The target was the putative zinc-finger domain-containing protein from Burkholderiales.

Target sequence: MALKITCKEVHRLTSEGLDRELSMVERTRMQVHLLMCHACRTFTDQMQLLRHAMRQLLPPSGDDRRGGGQ

Starting minibinder sequence: SPFKKFSEKELERVAKGLPEEVVDAAANFIKDHLSPDELEEIIFEAMKRLLRPIGSKKKIAALLYAVRKRLSGKLREKFDKIAERLIAEL

Backbone model:
Amino acid sequence: MALKITCKEVHRLTSEGLDRELSMVERTRMQVHLLMCHACRTFTDQMQLLRHAMRQLLPPSGDDRRGGGQ
Amino acid sequence: SPFKKFSEKELERVAKGLPEEVVDAAANFIKDHLSPDELEEIIFEAMKRLLRPIGSKKKIAALLYAVRKRLSGKLREKFDKIAERLIAEL
């Protein structure tokens, strides 16, 4: 009961996790569901792949001003 | 068309400069997950979160344009609705 969440909640948490840290409870509930639901696991995995790839389009970090090039 | 405010030739030019890996990952994500109506809003919010940091509406539109070209049929129609919203909000 306390560890179960719906596929819809997993999709929502996966998306929200792009912007914020998920709590330990949220992460645990997600992980239990991902063991049992291939579709949610695929969604989460592909979201992370897309996030990683999209970093190539980001402007240089605001903290990385003039770090390398004079 | 979600790209009414853009020159198609300009979008195509910018899209050619995008890393293939990025276009592939975005297109695969849409192909694999957008078909169920229940995921449309979640995917819209996720794409908004992923795209906003790019900071260039032209680059965002070019990426969406490139992804659109890999879609067809009803999936492309669903994507067009989401792309229009993304361009309007970003």
């Amino acid at each position: 009961m306390a560890l179960k969440i719906t596929c819809k909640e997993v999709h929502r948490l996966t998306s929200e996790g792009l912007d914020r840290e998920l709590s330990m409870v949220e992460r645990t509930r997600m992980q239990v569901h991902l063991l049992m639901c291939h579709a949610c696991r695929t969604f989460t995995d592909q979201m992370q792949l897309l996030r990683h790839a999209m970093r190539q389009l980001l402007p240089p970090s605001g903290d990385d001003r003039r770090g390398g090039g004079q | 068309s979600p790209f009414k405010k853009f020159s198609e030739k300009e979008l195509e030019r910018v899209a050619k400069g995008l890393p293939e890996e990025v276009v592939d990952a975005a297109a695969n994500f849409i192909k694999d997950h957008l078909s169920p109506d229940e995921l449309e809003e979640i995917i819209f919010e996720a794409m908004k979160r992923l795209l906003r940091p790019i900071g260039s509406k032209k680059k965002i539109a070019a990426l969406l344009y490139a992804v659109r070209k890999r879609l067809s049929g009803k999936l492309r129609e669903k994507f067009d609705k989401i792309a229009e919203r993304l361009i309007a909000e970003l």

All the structures and binding outcomes here were computed predictions, not measurements.

The first trial changed M to Y at position 47 and R to Y at position 49, both in the binder's third helix. The status of this pair: predicted affinity fell far below that of the start. Binder M47 had only grazed target L50, but R49 had lain across target S15, E16, L18 and D19, with a hydrogen bond to S15 and a salt bridge to D19. Tyrosine carries no charge to replace that bridge, which may have mattered, though the variant could not be placed reliably on the target. I kept the starting design.

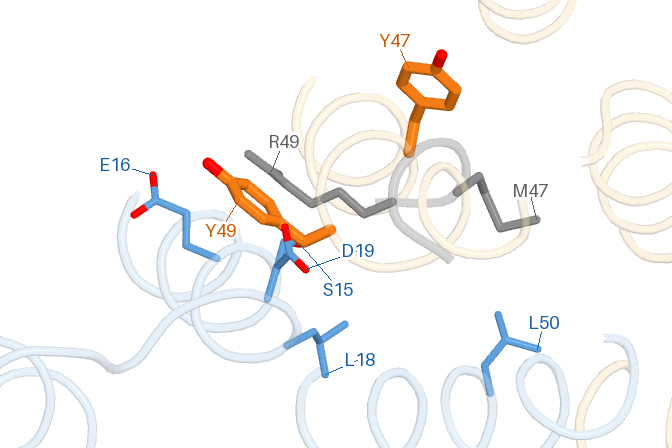
The substitutions R to Y at position 49 and M to Y at position 47, with old side chains gray, new ones orange, and target S15, E16, L18, D19 and L50 blue. Each close-up shows one of several predicted models, with close polar atoms joined by dashes; a bond that most other predictions lack is treated as absent in the text.

Changing A to S at position 26 and L to I at position 50 appeared to impair predicted binding. Position 26, in the second helix, stayed at the fringe of the contact. In the third helix, binder L50 had rested against target L18, L50 and R51, and isoleucine traded R51 for M54. Its earlier branching may have fitted less well, but new contacts formed elsewhere, so the cause was unclear. The pair was dropped.

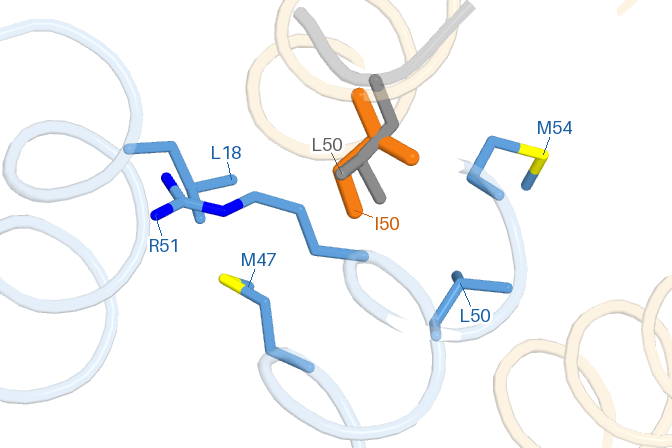
L to I at binder position 50, among target L18, M47, L50, R51 and M54.

Next I looked at A to N at position 25 with H to M at position 33, both in the second helix. The predicted call: greatly reduced binding. Binder A25 had touched target L50, while H33 had sat against target T42 and F43 and hydrogen-bonded to Q46. No dependable bound arrangement emerged. A polar amide beside a leucine could have hurt, as could losing the histidine's hydrogen bond, and neither substitution stayed.

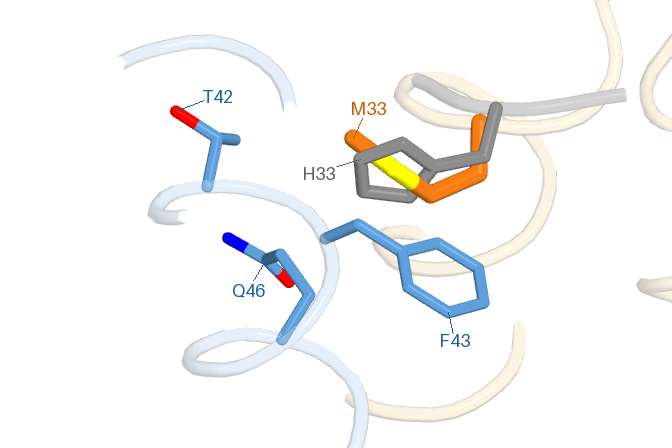
H to M at position 33, beside target T42, F43 and Q46.

Here is what F to N at position 29 and K to E at position 59 did to this binder: they sharply lowered its predicted affinity. From the second helix, F29 had nestled among target F43, Q46, M47 and L50, whereas K59, in the fourth helix, had merely brushed target L57. The variant's position on the target was uncertain. I suspected the loss of an aromatic ring from a largely hydrophobic patch, but could not separate it from the charge reversal. Both were discarded.

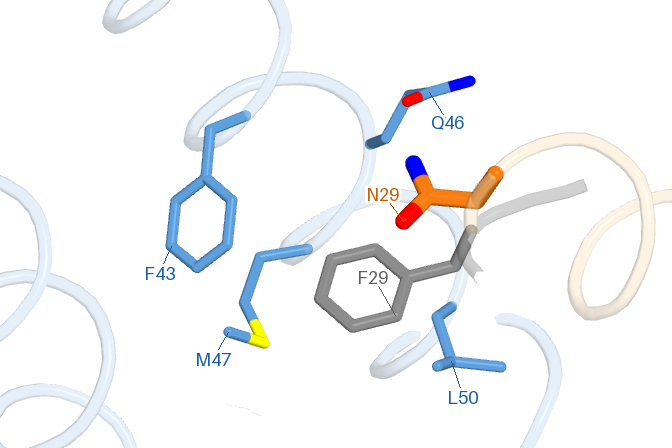
F to N at position 29, with the variant laid onto the earlier design's pose near target F43, Q46, M47 and L50.

For D to S at position 32, my reading of the prediction was that it left binding about unchanged. This second-helix aspartate had hydrogen-bonded to target Q46, which the shorter serine scarcely reached. The aspartate therefore seemed to offer little net benefit. The start remained the best design so far.

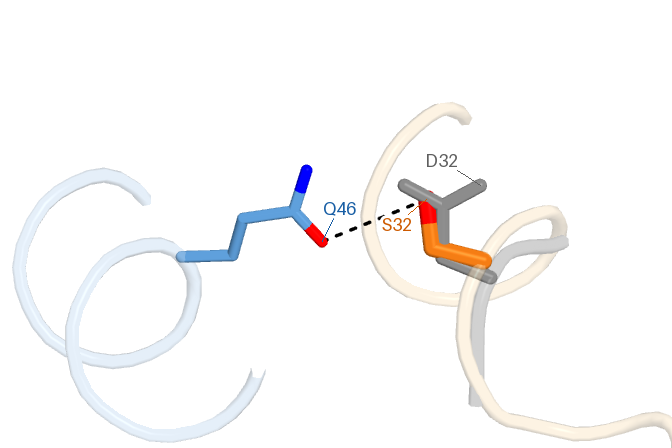
D to S at position 32, next to target Q46.

Then came G to S at position 17 with D to N at position 32. Their status: predicted affinity improved over the best design so far. Position 17, in the first helix, had no lasting contact with the target either way. Binder N32 kept the hydrogen bond to target Q46, though it lay less closely against that residue. A neutral amide may have made the bond at a lower cost in shedding water, but the serine could also have contributed indirectly. Both substitutions were carried forward.

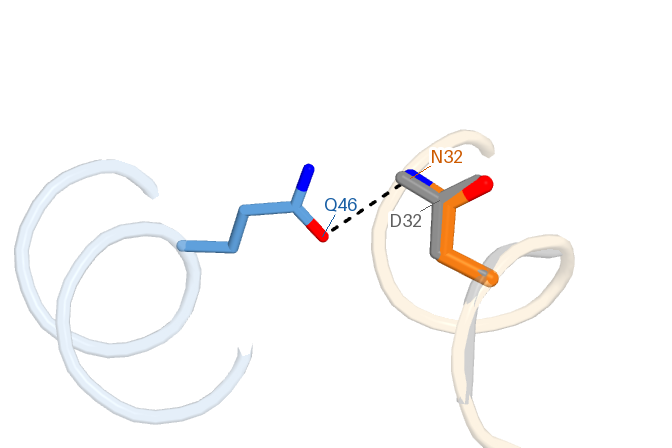
D to N at position 32, next to target Q46.

On that background, P to T at position 19 with H to E at position 33 appeared to impair modelled binding. The loop proline had leaned on target Q56 and L57, and threonine offered a hydrogen bond to Q56 instead. Glutamate at position 33 still met target F43 but lost the histidine's contact with T42 and its bond to Q46. Either ring may have supplied a fit that its replacement could not, and I kept both originals.

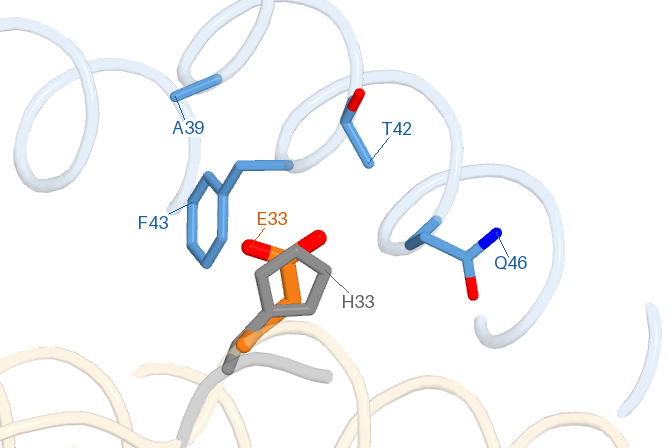
H to E at position 33, with target A39, T42, F43 and Q46.

I then looked at A to I at position 25 alone. The predicted call: enhanced binding. Alanine had reached only target L50, while isoleucine spanned L49, L50 and A53, probably covering this hydrophobic stretch of helix more fully. Elsewhere, binder K59 gained a hydrogen bond to the backbone of target L57, and binder E21 lost its bond to target Q56. This became the best design so far.

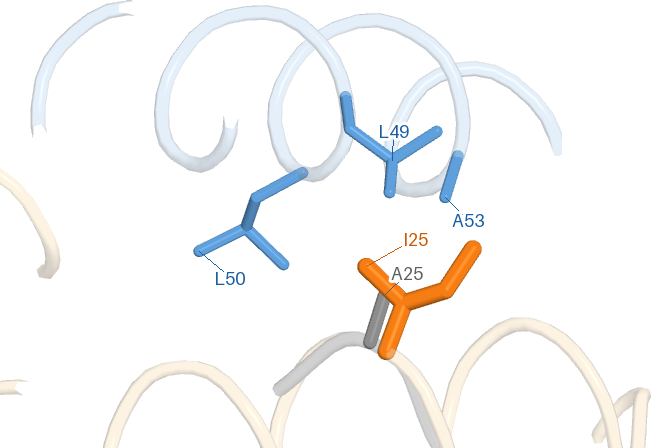
A to I at position 25, facing target L49, L50 and A53.

What did I to A at position 25 and R to H at position 49 do together? They lowered predicted affinity by a wide margin. Returning to alanine gave up target L49 and A53. Histidine hydrogen-bonded to target D19 but lost the salt bridge, along with S15, E16 and L18. The reversal undid the previous gain, and the shorter, mostly neutral histidine probably added to the damage. Neither was kept.

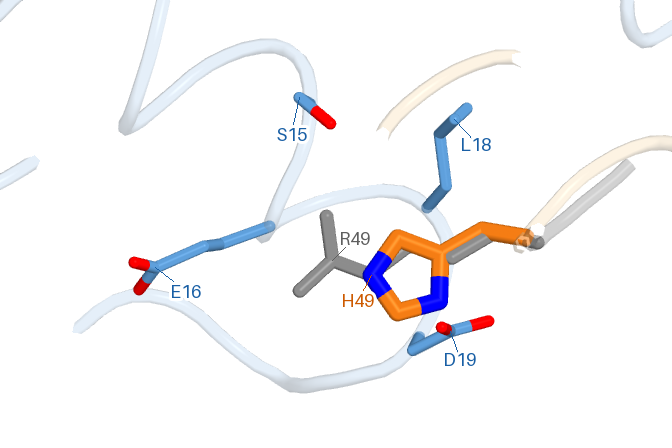
R to H at position 49, near target S15, E16, L18 and D19.

With V to L at position 22 and I to G at position 25, my expectation from the calculation was much weaker binding. Binder V22, in the second helix, had touched target A53, Q56 and L57, and leucine exchanged Q56 for M54. Glycine left only a glancing contact with target L50. Stripping away the isoleucine likely uncovered the hydrophobic patch, and glycine may also have loosened the helix. I set the pair aside.

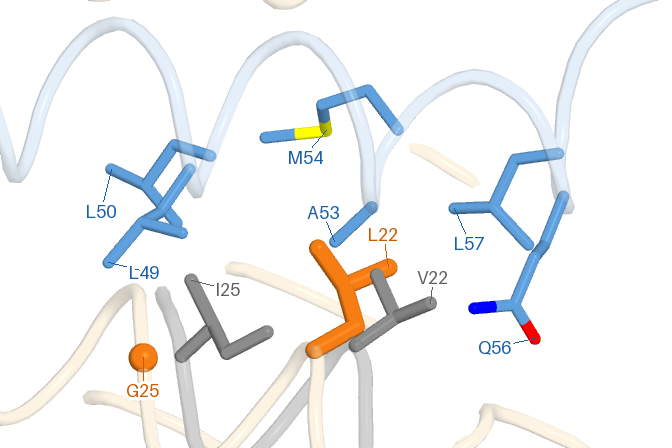
V to L at position 22 and I to G at position 25, along target L49, L50, A53, M54, Q56 and L57.

The following trial changed L to F at position 50 and I to L at position 54, both in the third helix. Its status: computed affinity was greatly diminished versus the best design so far. Phenylalanine added target M47 and M54 to that position's neighbors, and leucine reached target L58 as well as L57. However, binder A46 lost a backbone hydrogen bond to target S15, R49 eased away from the same serine, and P19 from target Q56. The extra bulk may have pried the surrounding interface apart. The pair went no further.

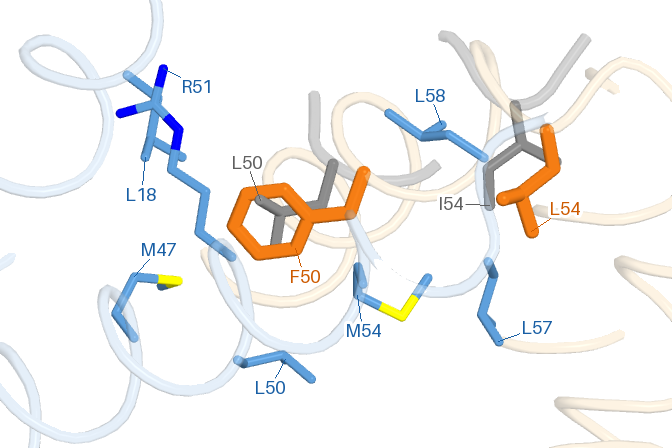
L to F at binder position 50 and I to L at position 54, with target L18, M47, L50, R51, M54, L57 and L58.

Changing R to A at position 76 appeared to have essentially no effect on predicted binding. This site lay in the fifth helix, where neither side chain engaged the target consistently, so there was presumably little to lose or gain. The arginine stayed.

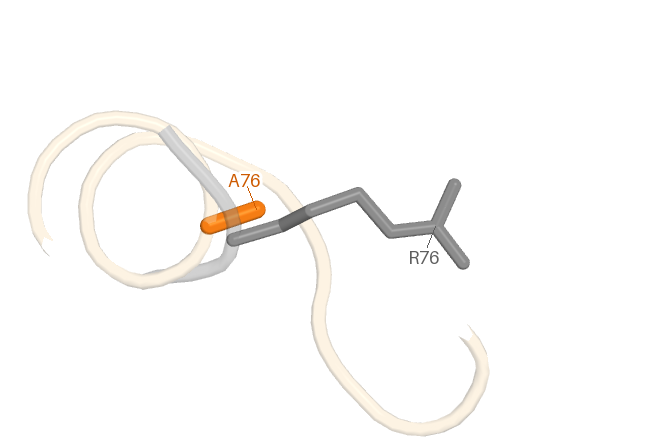
R to A at position 76, with no target residue close enough to be drawn.

Next I looked at I to L at position 30 with L to F at position 63. The predicted call: stronger binding. Position 30, in the second helix, made no persistent target contact before or after. In the fourth helix, L63 had met only target M54, while phenylalanine reached both M54 and L57. Binder V22 also settled against target M54, and K59 against L57. The ring plausibly filled out a hydrophobic cluster, although it was never tested without the change at position 30. Both joined the best design so far.

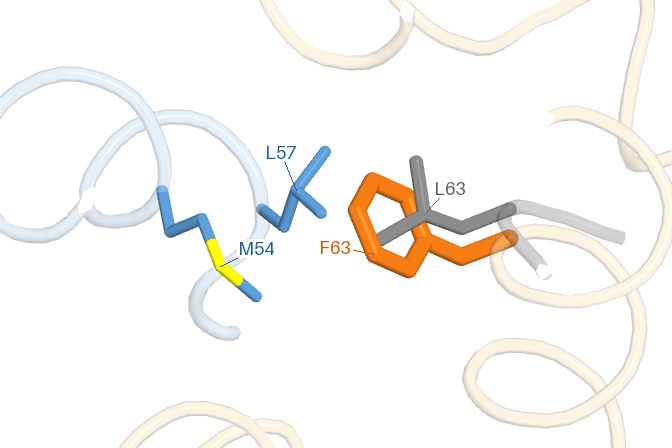
L to F at position 63, beside target M54 and L57.

Here is what R to Q at position 49 did on its own: it lowered predicted affinity steeply. Glutamine still touched target L18 and D19, but the salt bridge to D19, the hydrogen bond to S15 and the contact with E16 were gone. This trial isolated the arginine and suggested that its reach and charge mattered beside these acidic residues, in keeping with the tyrosine and histidine variants. R49 was retained.

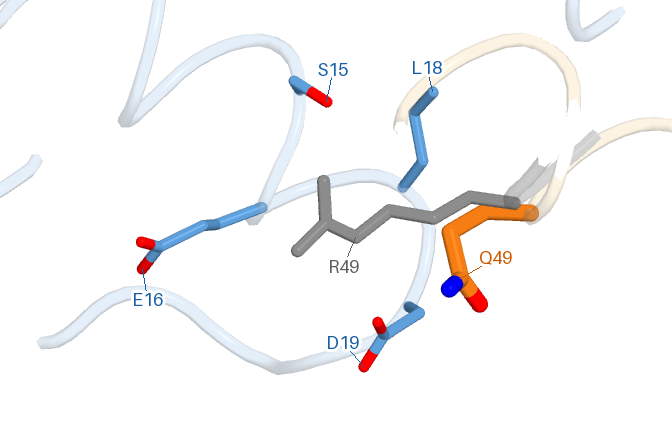
R to Q at position 49, near target S15, E16, L18 and D19.

For A to F at position 46 with K to H at position 59, my reading of the prediction was weakened binding. Binder A46, in the third helix, had touched target M47 while its backbone bonded to S15. Phenylalanine reached target L18, M47 and L50, but both that backbone bond and R49's bond to S15 disappeared, as though the ring held the helix away. Histidine at position 59 also gave up the lysine's hold on target L57, so the blame could not be assigned cleanly. Both were dropped.

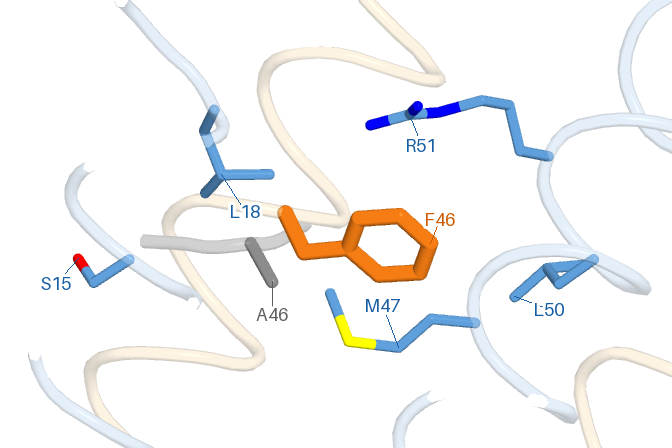
A to F at position 46, among target S15, L18, M47, L50 and R51.

Another trial combined F to W at position 29 and F to N at position 63. Its status: predicted affinity dropped far below the best design so far. Tryptophan kept the same target neighbors, F43, Q46, M47 and L50, whereas asparagine lost target M54 and L57. Binder I25, A46 and I54 also shed hydrophobic contacts. Opening the cluster around position 63 seemed a likely cause, though the larger ring at position 29 might have disturbed the fit too. Both phenylalanines stayed.

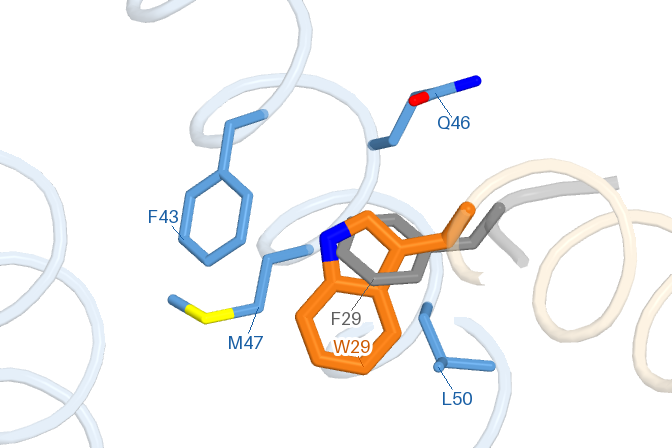
F to W at position 29, among target F43, Q46, M47 and L50.

Changing K to I at position 59 appeared to make little difference to predicted binding. Lysine had lain against target L57 and hydrogen-bonded to its backbone, while isoleucine made no sustained contact. That bond was apparently worth little, perhaps because water could serve as well as a flexible lysine. The substitution was not adopted.

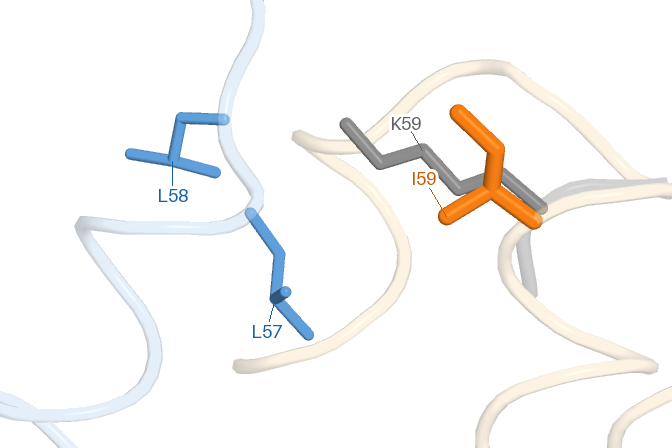
K to I at position 59, near target L57 and L58.

The best design overall carried G to S at position 17, A to I at position 25, I to L at position 30, D to N at position 32 and L to F at position 63. It was predicted to bind far better than the start, and its interface was modelled with confidence.

Its sequence was: SPFKKFSEKELERVAKSLPEEVVDIAANFLKNHLSPDELEEIIFEAMKRLLRPIGSKKKIAAFLYAVRKRLSGKLREKFDKIAERLIAEL

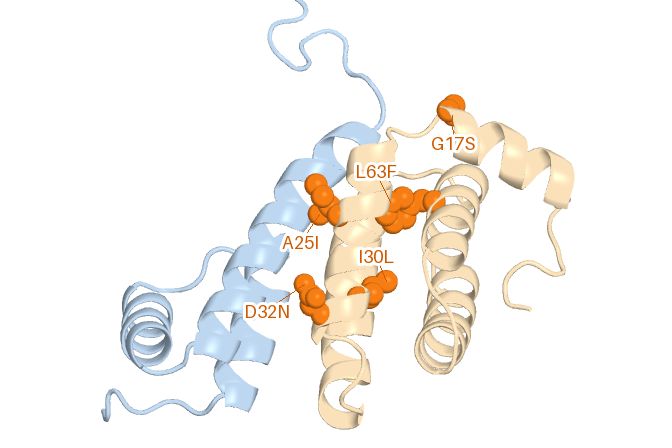
The whole final complex, with the target pale blue, the binder pale orange and the side chains that differ from the start as orange spheres.

So what did this target want from a binder? The predictions favored hydrophobic cover along the target's helical face from F43 to L57. The clearest gain came from isoleucine at binder position 25. Phenylalanines at positions 29 and 63, valine at 22 and leucine at 50 also belonged to the favored surface, though they were tested only in paired substitutions. Among polar contacts, the strongest case was for arginine at position 49, reaching target S15 and D19. Asparagine at 32 and histidine at 33 were more tentatively favored as partners for target Q46, while positions 59 and 76 each tolerated a replacement.

The predictions argued against replacing binder R49 and, less directly, against shrinking position 25 or putting polar side chains at 25, 29 or 63. They also cautioned against large rings at binder positions 46 and 50, where added hydrophobic contact came with a poorer hold on target S15. Extra bulk was favored where it covered hydrophobic surface while leaving the bonds to target S15 and D19 intact.